# Walking a nanobody across the face of an A/B barrel protein

## The starting design and how it sat

The target was a stress-response A/B barrel domain-containing protein from Alphaproteobacteria; the chain used here may be one domain of it.

Target: MAIEHIVLLEKKDDATDDQTQAALAGIKSLKEKIPGVLEVKISDNITDRAPYSHGAIITMQDRETLAGYGPHPAHQEVLQLLDPVAANLVVVDIEI

The binder was a nanobody, a single antibody domain that reaches its target mainly through three loops, CDR1, CDR2 and CDR3.

Starting design: QVQLQESGGGLVQAGGSLRLSCAVSGSTFLIKAVGWYRQAPGKQREFVASIDKRGSTEYRDSVKGRFTISRDNAKNTVYLQMNSLKPEDTAVYYCNAVVMGFGENGEDEDYWGQGTQVTVSS

The predicted pose of the binder on its target:
């Protein structure tokens, strides 16, 4: 069964547009770099109900893909890109 | 990744004070809580104090009222103010960060500093 890896990103006040776009591009590239990542959807939050600037859904083939995702070098590189951008992340994993 | 660097340890007379610092670097947006543990020779490492993202604090009973944990987000630094020190507080003090895990289990990961020695003389 597939895993939906759901992420809400809260940005730092001083994050620049260039830094933000680099982080978003890094996240989108995970489909090409991590085996078993089937789809990456990420876009702006269109409402102001909560302080998250972006929402992402990363579709993964199975639980084995999820287990390898965190330690994967490509994911670690994305976390570095997020250092100047992210004030907070919320993560939920569901199985469908 | 998260790196932790402690400072502020030393030798102090009973009744005295020290302030420990834990400088935190790396993917700090993943940190759920930062805390202090201590280990005396021949004893197991024990919890001292922690502070979470919301600023909620927790203390070991034997240090309540004497120790205060606080955070300076601008400096990515967590402090442990230790007052009314006793010889029984002598230990190596370790900074700990609880960091969000991204694996299948979703388990948090613990990161540790190298430790700083606190010695309280009679």
């Amino acid at each position: 069964m597939a895993i939906e890896h759901i992420v809400l990103l809260e940005k730092k006040d001083d994050a620049t547009d260039d830094q933000t776009q680099a982080a978003l591009a890094g996240i989108k590239s995970l489909k090409e770099k991590i085996p078993g990542v089937l789809e990456v959807k990420i876009s702006d939050n269109i409402t102001d109900r909560a302080p998250y600037s972006h929402g992402a859904i990363i579709t993964m083939q199975d639980r084995e893909t999820l287990a390898g995702y965190g330690p994967h070098p490509a994911h670690q590189e994305v976390l570095q890109l997020l250092d100047p951008v992210a004030a907070n992340l919320v993560v939920v994993d569901i199985e469908i | 990744q998260v790196q932790l660097q402690e400072s502020g340890g030393g030798l102090v007379q009973a009744g005295g004070s020290l302030r420990l610092s834990c400088a935190v670097s790396g993917s700090t947006f993943l940190i759920k809580a930062v805390g202090w543990y201590r280990q005396a020779p021949g004893k197991q490492r024990e919890f001292v104090a922690s502070i979470d993202k919301r600023g909620s604090t927790e203390y070991r009973d034997s240090v309540k009222g004497r120790f205060t944990i606080s955070r300076d987000n601008a400096k990515n630094t967590v402090y442990l103010q230790m007052n009314s020190l006793k010889p029984e507080d002598t230990a190596v003090y370790y900074c700990n960060a609880v960091v969000m895990g991204f694996g299948e289990n979703g388990e948090d990961e613990d990161y540790w500093g190298q430790g700083t020695q606190v010695t309280v003389s009679s």

Residues are numbered sequentially along each chain as shown, not by an antibody scheme. Every structure and every outcome described below was computed; none was measured.

In the modelled complex, the nanobody lay across a surface built from target helices and strands. From CDR1, Phe29 packed against Leu79, Leu82 and Asp83 on one helix, Ala86 in a loop and Leu89 on a strand. Its neighbor Leu30 also touched Leu79, and Ser27 hydrogen-bonded to Asp83. From CDR2, Lys53 hydrogen-bonded to Asn88. From CDR3, Phe102 sat among His5, Gly70, His75, Leu79 and Val91, while Met100 packed on Val91 and Glu104 on Ala67.

Each design below carried one mutation and was compared with the incumbent, the best design up to that point.

## CDR3 position 102 and CDR1 position 29

The first design carried Phe102→Val in CDR3. The phenylalanine had filled a space lined by the target's His5, Gly70, His75, Leu79 and Val91. The mutation was predicted to be harmful, and the starting design remained the incumbent. Valine kept only the packing on Leu79, probably because its short side chain could not span the space the ring had occupied.

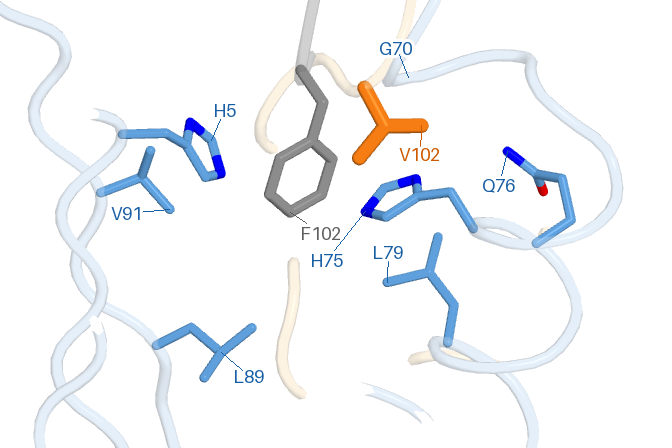
Phe102→Val, with the old side chain in gray, the new one in orange and target residues including His5, His75, Leu79 and Val91 in blue. In every panel, a dashed line is a polar contact in that particular model; the text counts only contacts that most of the models share.

Next came Phe29→Leu in CDR1, replacing the ring that lay over Leu79, Leu82, Asp83, Ala86 and Leu89. This, too, was predicted to be harmful, so Phe29 stayed. Leucine still packed on Leu82, Ala86 and Leu89 but no longer on Leu79 or Asp83, and the hydrogen bond from Lys53 to the target's Asn88 was gone as well. Leucine is greasy enough for this patch; its smaller size is the likelier problem.

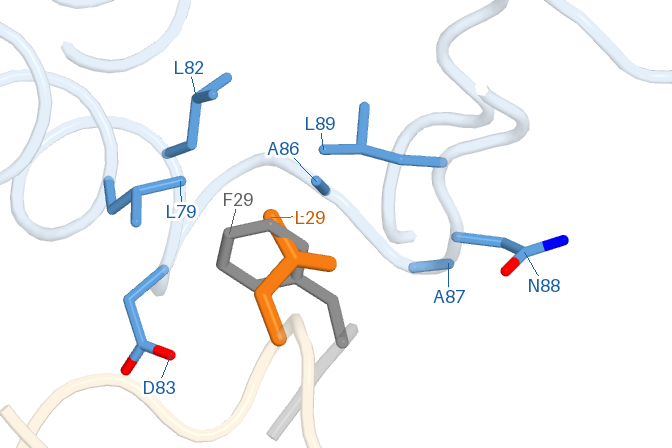
Phe29→Leu beside the target's Leu79, Leu82, Asp83, Ala86 and Leu89.

The third design held Phe102→Trp, a larger aromatic in place of the ring among His5, Gly70, His75, Leu79 and Val91. The prediction was harmless: it ranked about level with the incumbent, which was kept. Tryptophan held most of the same surroundings, exchanging Leu79 for Leu89. One aromatic had stood in for another, which may be why little changed.

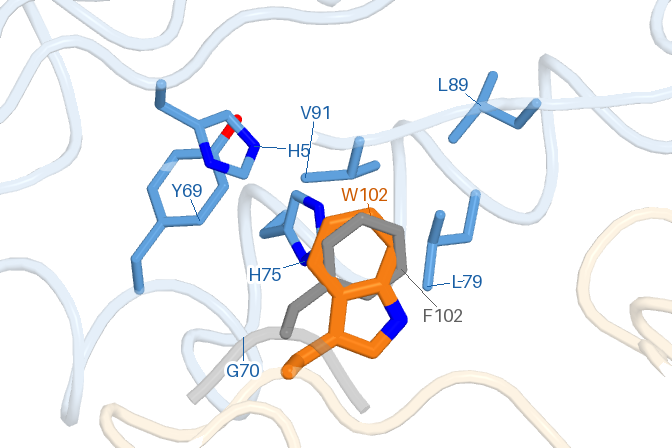
Phe102→Trp near the target's His5, Gly70, His75, Leu89 and Val91.

## CDR3 position 104 and the CDR1 ring

Glu104→Gly removed a charged side chain that had packed on the target's Ala67. Again the mutation was predicted to be harmless, and the incumbent did not change. Glycine came only loosely near Leu66 and Ala67. Glutamate had apparently contributed little here that was worth missing.

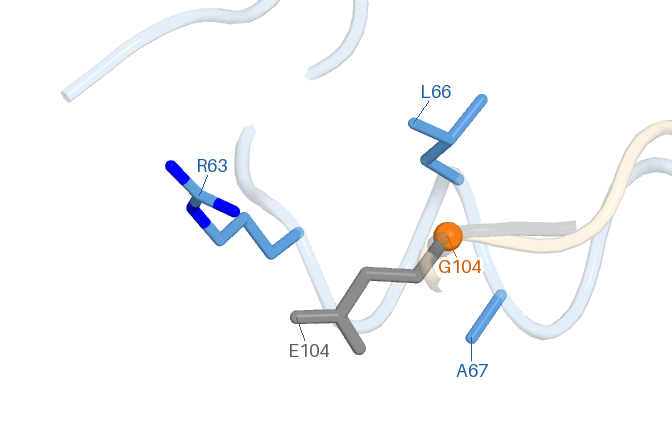
Glu104→Gly beside the target's Arg63, Leu66 and Ala67.

Phe29→Asp put a negative charge where the ring had covered Leu79, Leu82, Asp83, Ala86 and Leu89. It was predicted to be severely harmful and was dropped. The model gave no trustworthy placement of the nanobody, so there are no new contacts to read. A charged side chain is a poor match for leucines, and this one would also have been near the target's own negative Asp83.

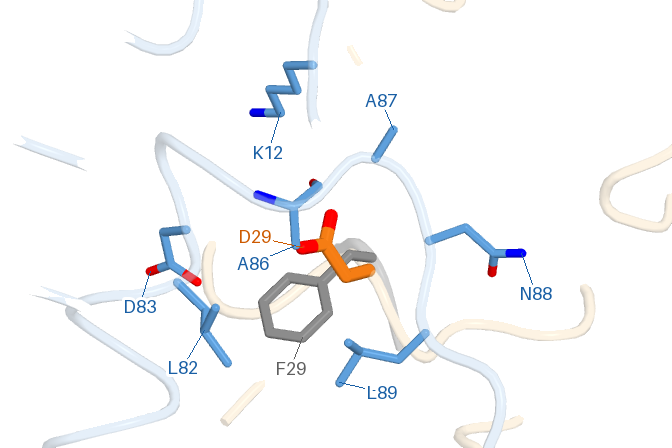
Phe29→Asp, laid onto the earlier design's pose, near the target's Leu82, Asp83 and Leu89.

Glu104→Arg reversed the charge at the position that had rested on Ala67. This mutation was predicted to be helpful, and the design carrying Arg104 became the incumbent. Arginine still packed on Ala67 and now formed a salt bridge with the target's Glu64. The likely gain is the pairing of opposite charges, where the original glutamate had the same charge as Glu64.

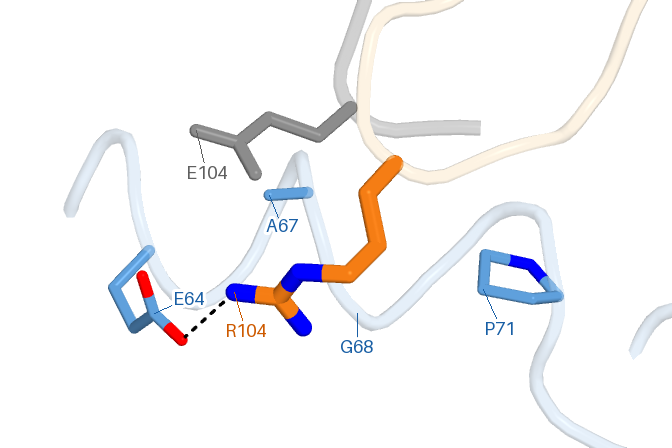
Glu104→Arg, with the old binder laid onto the new pose, near the target's Glu64, Ala67, Gly68 and Pro71.

With Arg104 in place, Phe29→His swapped the phenylalanine, still packed over Leu79, Leu82, Asp83, Ala86 and Leu89, for a smaller and more polar ring. The predicted effect was severely harmful, and Phe29 was retained. Once more the binding pose could not be modelled with confidence. Being aromatic was evidently not enough; histidine's polarity probably suits this greasy patch badly.

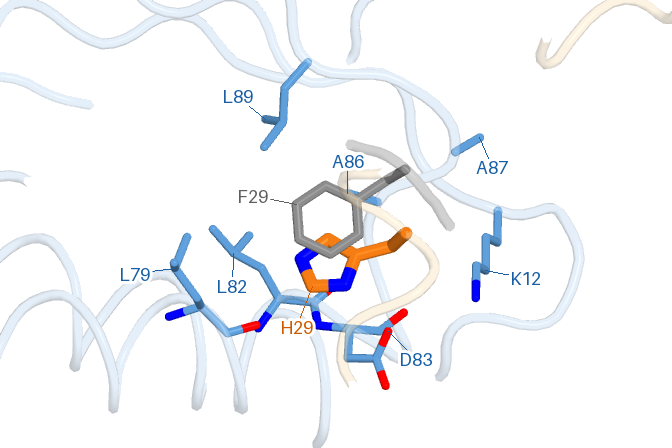
Phe29→His near the target's Leu79, Leu82, Asp83 and Leu89.

Phe29→Leu was then made on the incumbent with Arg104, where Phe29 had the same target neighbors as before. Here it was predicted to be severely harmful, a heavier penalty than in the starting design, and it was not kept. Leucine reached Leu82, Ala86, Asn88 and Leu89, but the whole pose shifted: Leu30 picked up Leu79, while Phe102 gained His5 and lost Leu79. A side chain too small to hold the original placement would fit this picture.

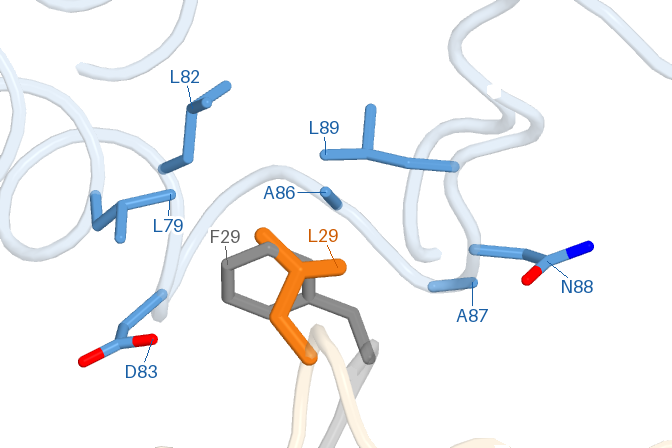
Phe29→Leu in the design carrying Arg104, near the target's Leu82, Ala86, Asn88 and Leu89.

Phe29→Tyr kept the ring over Leu79, Leu82, Asp83, Ala86 and Leu89 and added a hydroxyl group. Even so, it was predicted to be harmful, and the incumbent stood. At the position itself the contacts looked rich: hydrogen bonds to Asp83 and to the backbone of Leu79, and packing on Leu82, Asp83, Ala86, Asn88 and Leu89. Lys53 also gained a hydrogen bond to the backbone of Leu89. Elsewhere, however, Arg104 lost both its salt bridge with Glu64 and its packing on Ala67, which may explain the result.

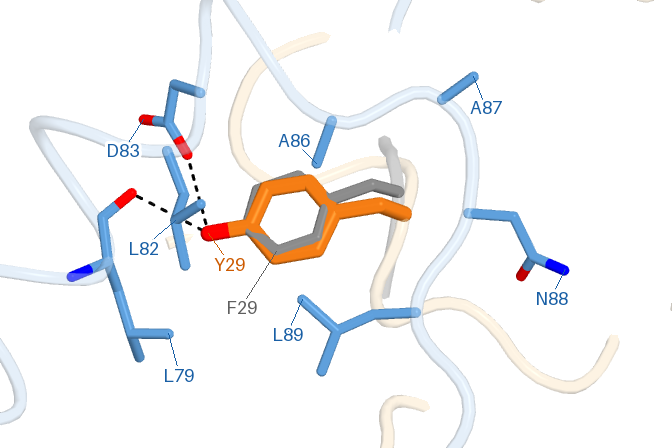
Phe29→Tyr near the target's Leu79, Leu82, Asp83, Asn88 and Leu89.

Phe29→Ile offered a branched, greasy side chain in place of the ring that touched Leu79, Leu82, Asp83, Ala86 and Leu89. The result was predicted to be severely harmful, leaving Phe29 in place. Isoleucine packed only on Ala86 and Leu89. Leu30 gained contact with Leu79, but Phe102 lost it. As with leucine, greasiness without the size of the ring appears insufficient.

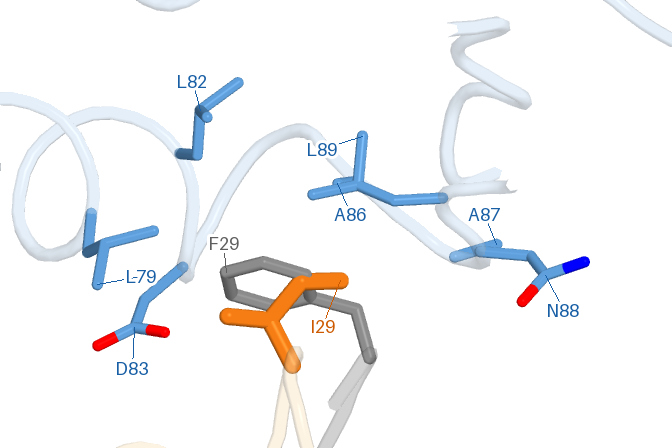
Phe29→Ile near the target's Leu79, Leu82, Ala86 and Leu89.

## CDR1 position 27

Ser27→Leu replaced a small polar residue that had hydrogen-bonded to the target's Asp83. It was predicted to be helpful, and Leu27 joined Arg104 in the new incumbent. The leucine side chain packed on Leu79, Gln80 and Asp83, while the residue's backbone made a hydrogen bond to Asp83. The added greasy surface beside Leu79 is a plausible source of the gain.

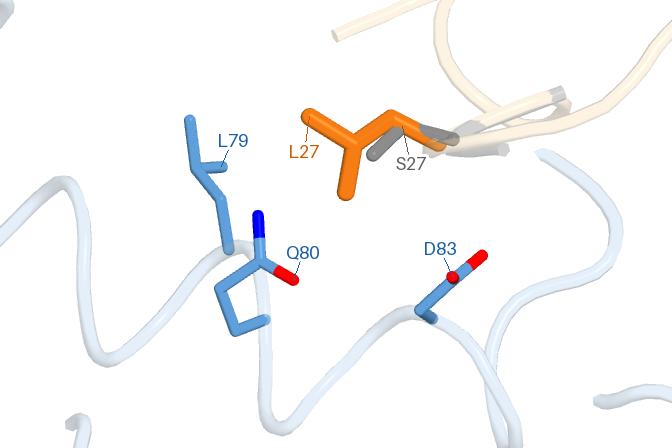
Ser27→Leu beside the target's Leu79, Gln80 and Asp83.

Leu27→Ala then cut that side chain short, putting at stake its packing on Leu79, Gln80 and Asp83 and the backbone hydrogen bond to Asp83. The mutation was predicted to be severely harmful, and Leu27 was kept. Alanine made only marginal contact with Asp83. It is probably too small to cover the helix as leucine did.

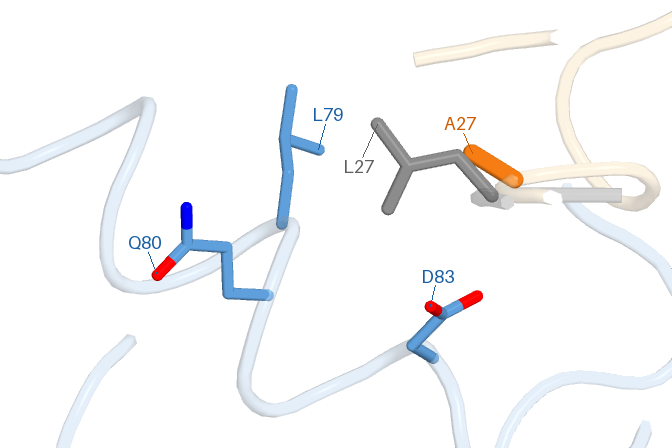
Leu27→Ala beside the target's Leu79, Gln80 and Asp83.

## CDR3 positions 102 and 100, and CDR1 position 30

In the incumbent with Arg104 and Leu27, Phe102 packed on the target's Gly70, His75 and Leu79. Phe102→Gly stripped away the ring, was predicted to be harmful, and was discarded. Glycine held no steady contact with the target, and Arg104 lost both the salt bridge with Glu64 and its packing on Ala67. With no side chain, glycine had nothing to fill the space.

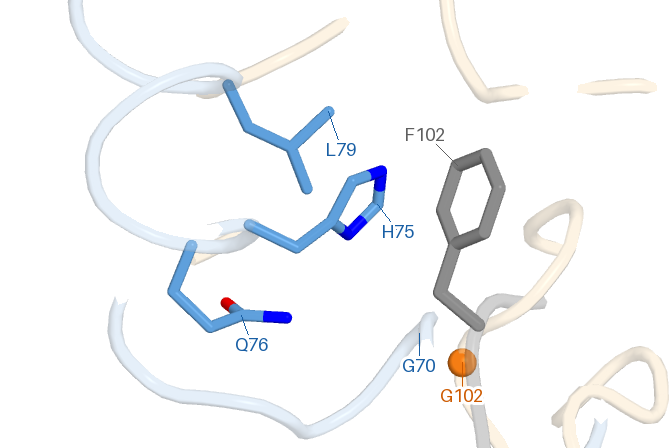
Phe102→Gly near the target's Gly70, His75, Gln76 and Leu79.

Leu30→Trp placed a bulky aromatic where leucine had only grazed Leu79. It was predicted to be severely harmful, so Leu30 remained. Tryptophan itself packed on Leu79, Leu82 and Leu89 and hydrogen-bonded to the backbone of Leu79. But Phe29 lost its packing on Leu79 and Leu82, and the backbone hydrogen bonds to Asp83 moved from Leu27 to Thr28 and Phe29. The large side chain probably crowded Phe29 off ground it already held.

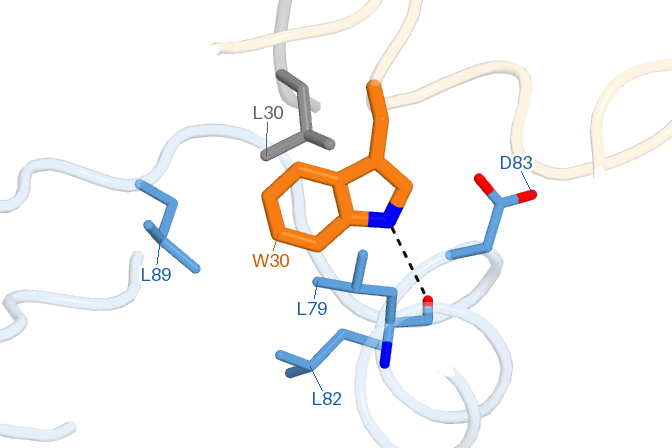
Leu30→Trp near the target's Leu79, Leu82, Asp83 and Leu89.

Met100→Leu was a modest exchange between two greasy residues at a position packed on the target's Val91. Nonetheless it was predicted to be harmful, and Met100 stayed. Leucine kept the packing on Val91, while Arg104 lost its contacts with Glu64 and Ala67. Why so mild a change should disturb Arg104 is not clear from the contacts.

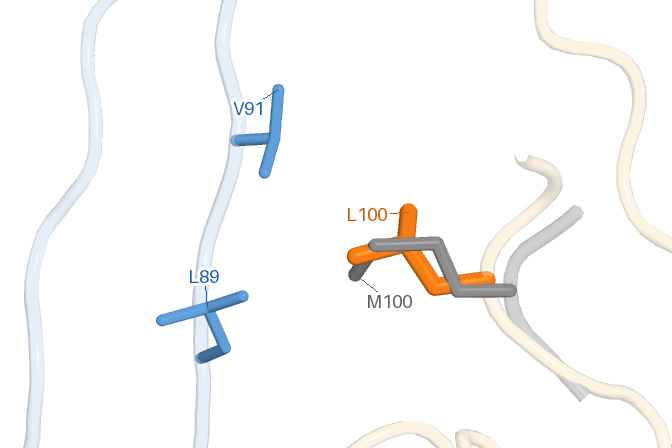
Met100→Leu beside the target's Leu89 and Val91.

Phe102→Trp was now made alongside Arg104 and Leu27, replacing the ring on Gly70, His75 and Leu79. This time it was predicted to be helpful, and it was carried forward. Tryptophan packed on His5, Tyr69, Gly70, His75, Leu79 and Val91, a broader footprint that suits its larger aromatic surface. The same mutation had been merely harmless in the starting design; whether Arg104, Leu27 or both made the difference was not tested.

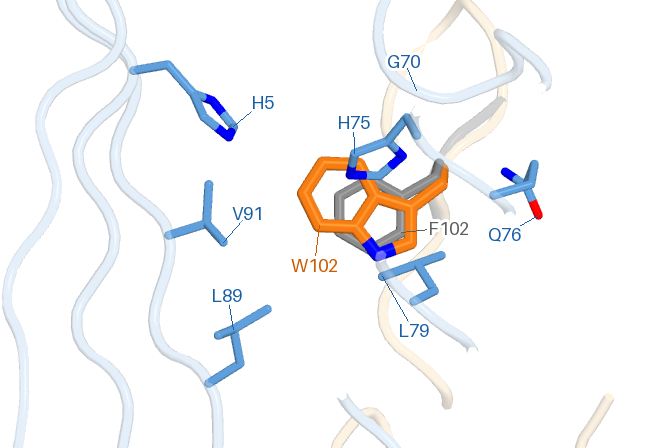
Phe102→Trp in the design carrying Arg104 and Leu27, near the target's His5, Gly70, His75, Leu79 and Val91.

That design, with Leu27, Trp102 and Arg104, was the best overall, and was predicted to bind far better than the starting design.

Final design: QVQLQESGGGLVQAGGSLRLSCAVSGLTFLIKAVGWYRQAPGKQREFVASIDKRGSTEYRDSVKGRFTISRDNAKNTVYLQMNSLKPEDTAVYYCNAVVMGWGRNGEDEDYWGQGTQVTVSS

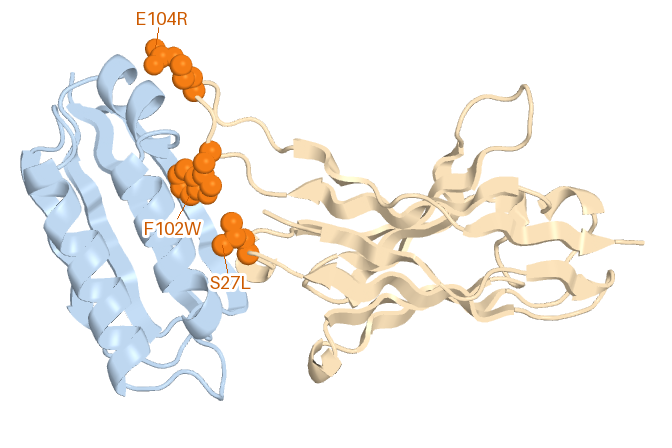
The whole final complex, with the target in pale blue, the binder in pale orange and the side chains that differ from the starting design as orange spheres.

## What this target wants from a binder

The predictions favor a large, greasy aromatic at position 29, over the target's Leu79, Leu82, Ala86 and Leu89. Phenylalanine outranked every replacement tried: leucine and isoleucine were too small, aspartate and histidine too polar, and tyrosine fell short despite its added hydrogen bonds.

Position 102 also calls for an aromatic, set among His5, Gly70, His75, Leu79 and Val91. Valine and glycine were predicted to be harmful. Tryptophan at least matched phenylalanine, though its advantage appeared only with Arg104 and Leu27 present.

At position 27, leucine was favored over both serine and alanine, consistent with a need for greasy reach along the helix at Leu79, Gln80 and Asp83. At position 104, a positive charge facing Glu64 is favored; glutamate and glycine ranked about level with each other, and arginine above glutamate.

Methionine at 100 and leucine at 30 are best left alone, on the evidence of one replacement each. Lys53, which bonds to Asn88, was never mutated, so its importance remains untested.

Above all, the predictions warn against shrinking or charging the side chain at 29, emptying the space at 102, or crowding Phe29 with a bulky neighbor. New contacts at one position did not guarantee a better design when they came with losses elsewhere.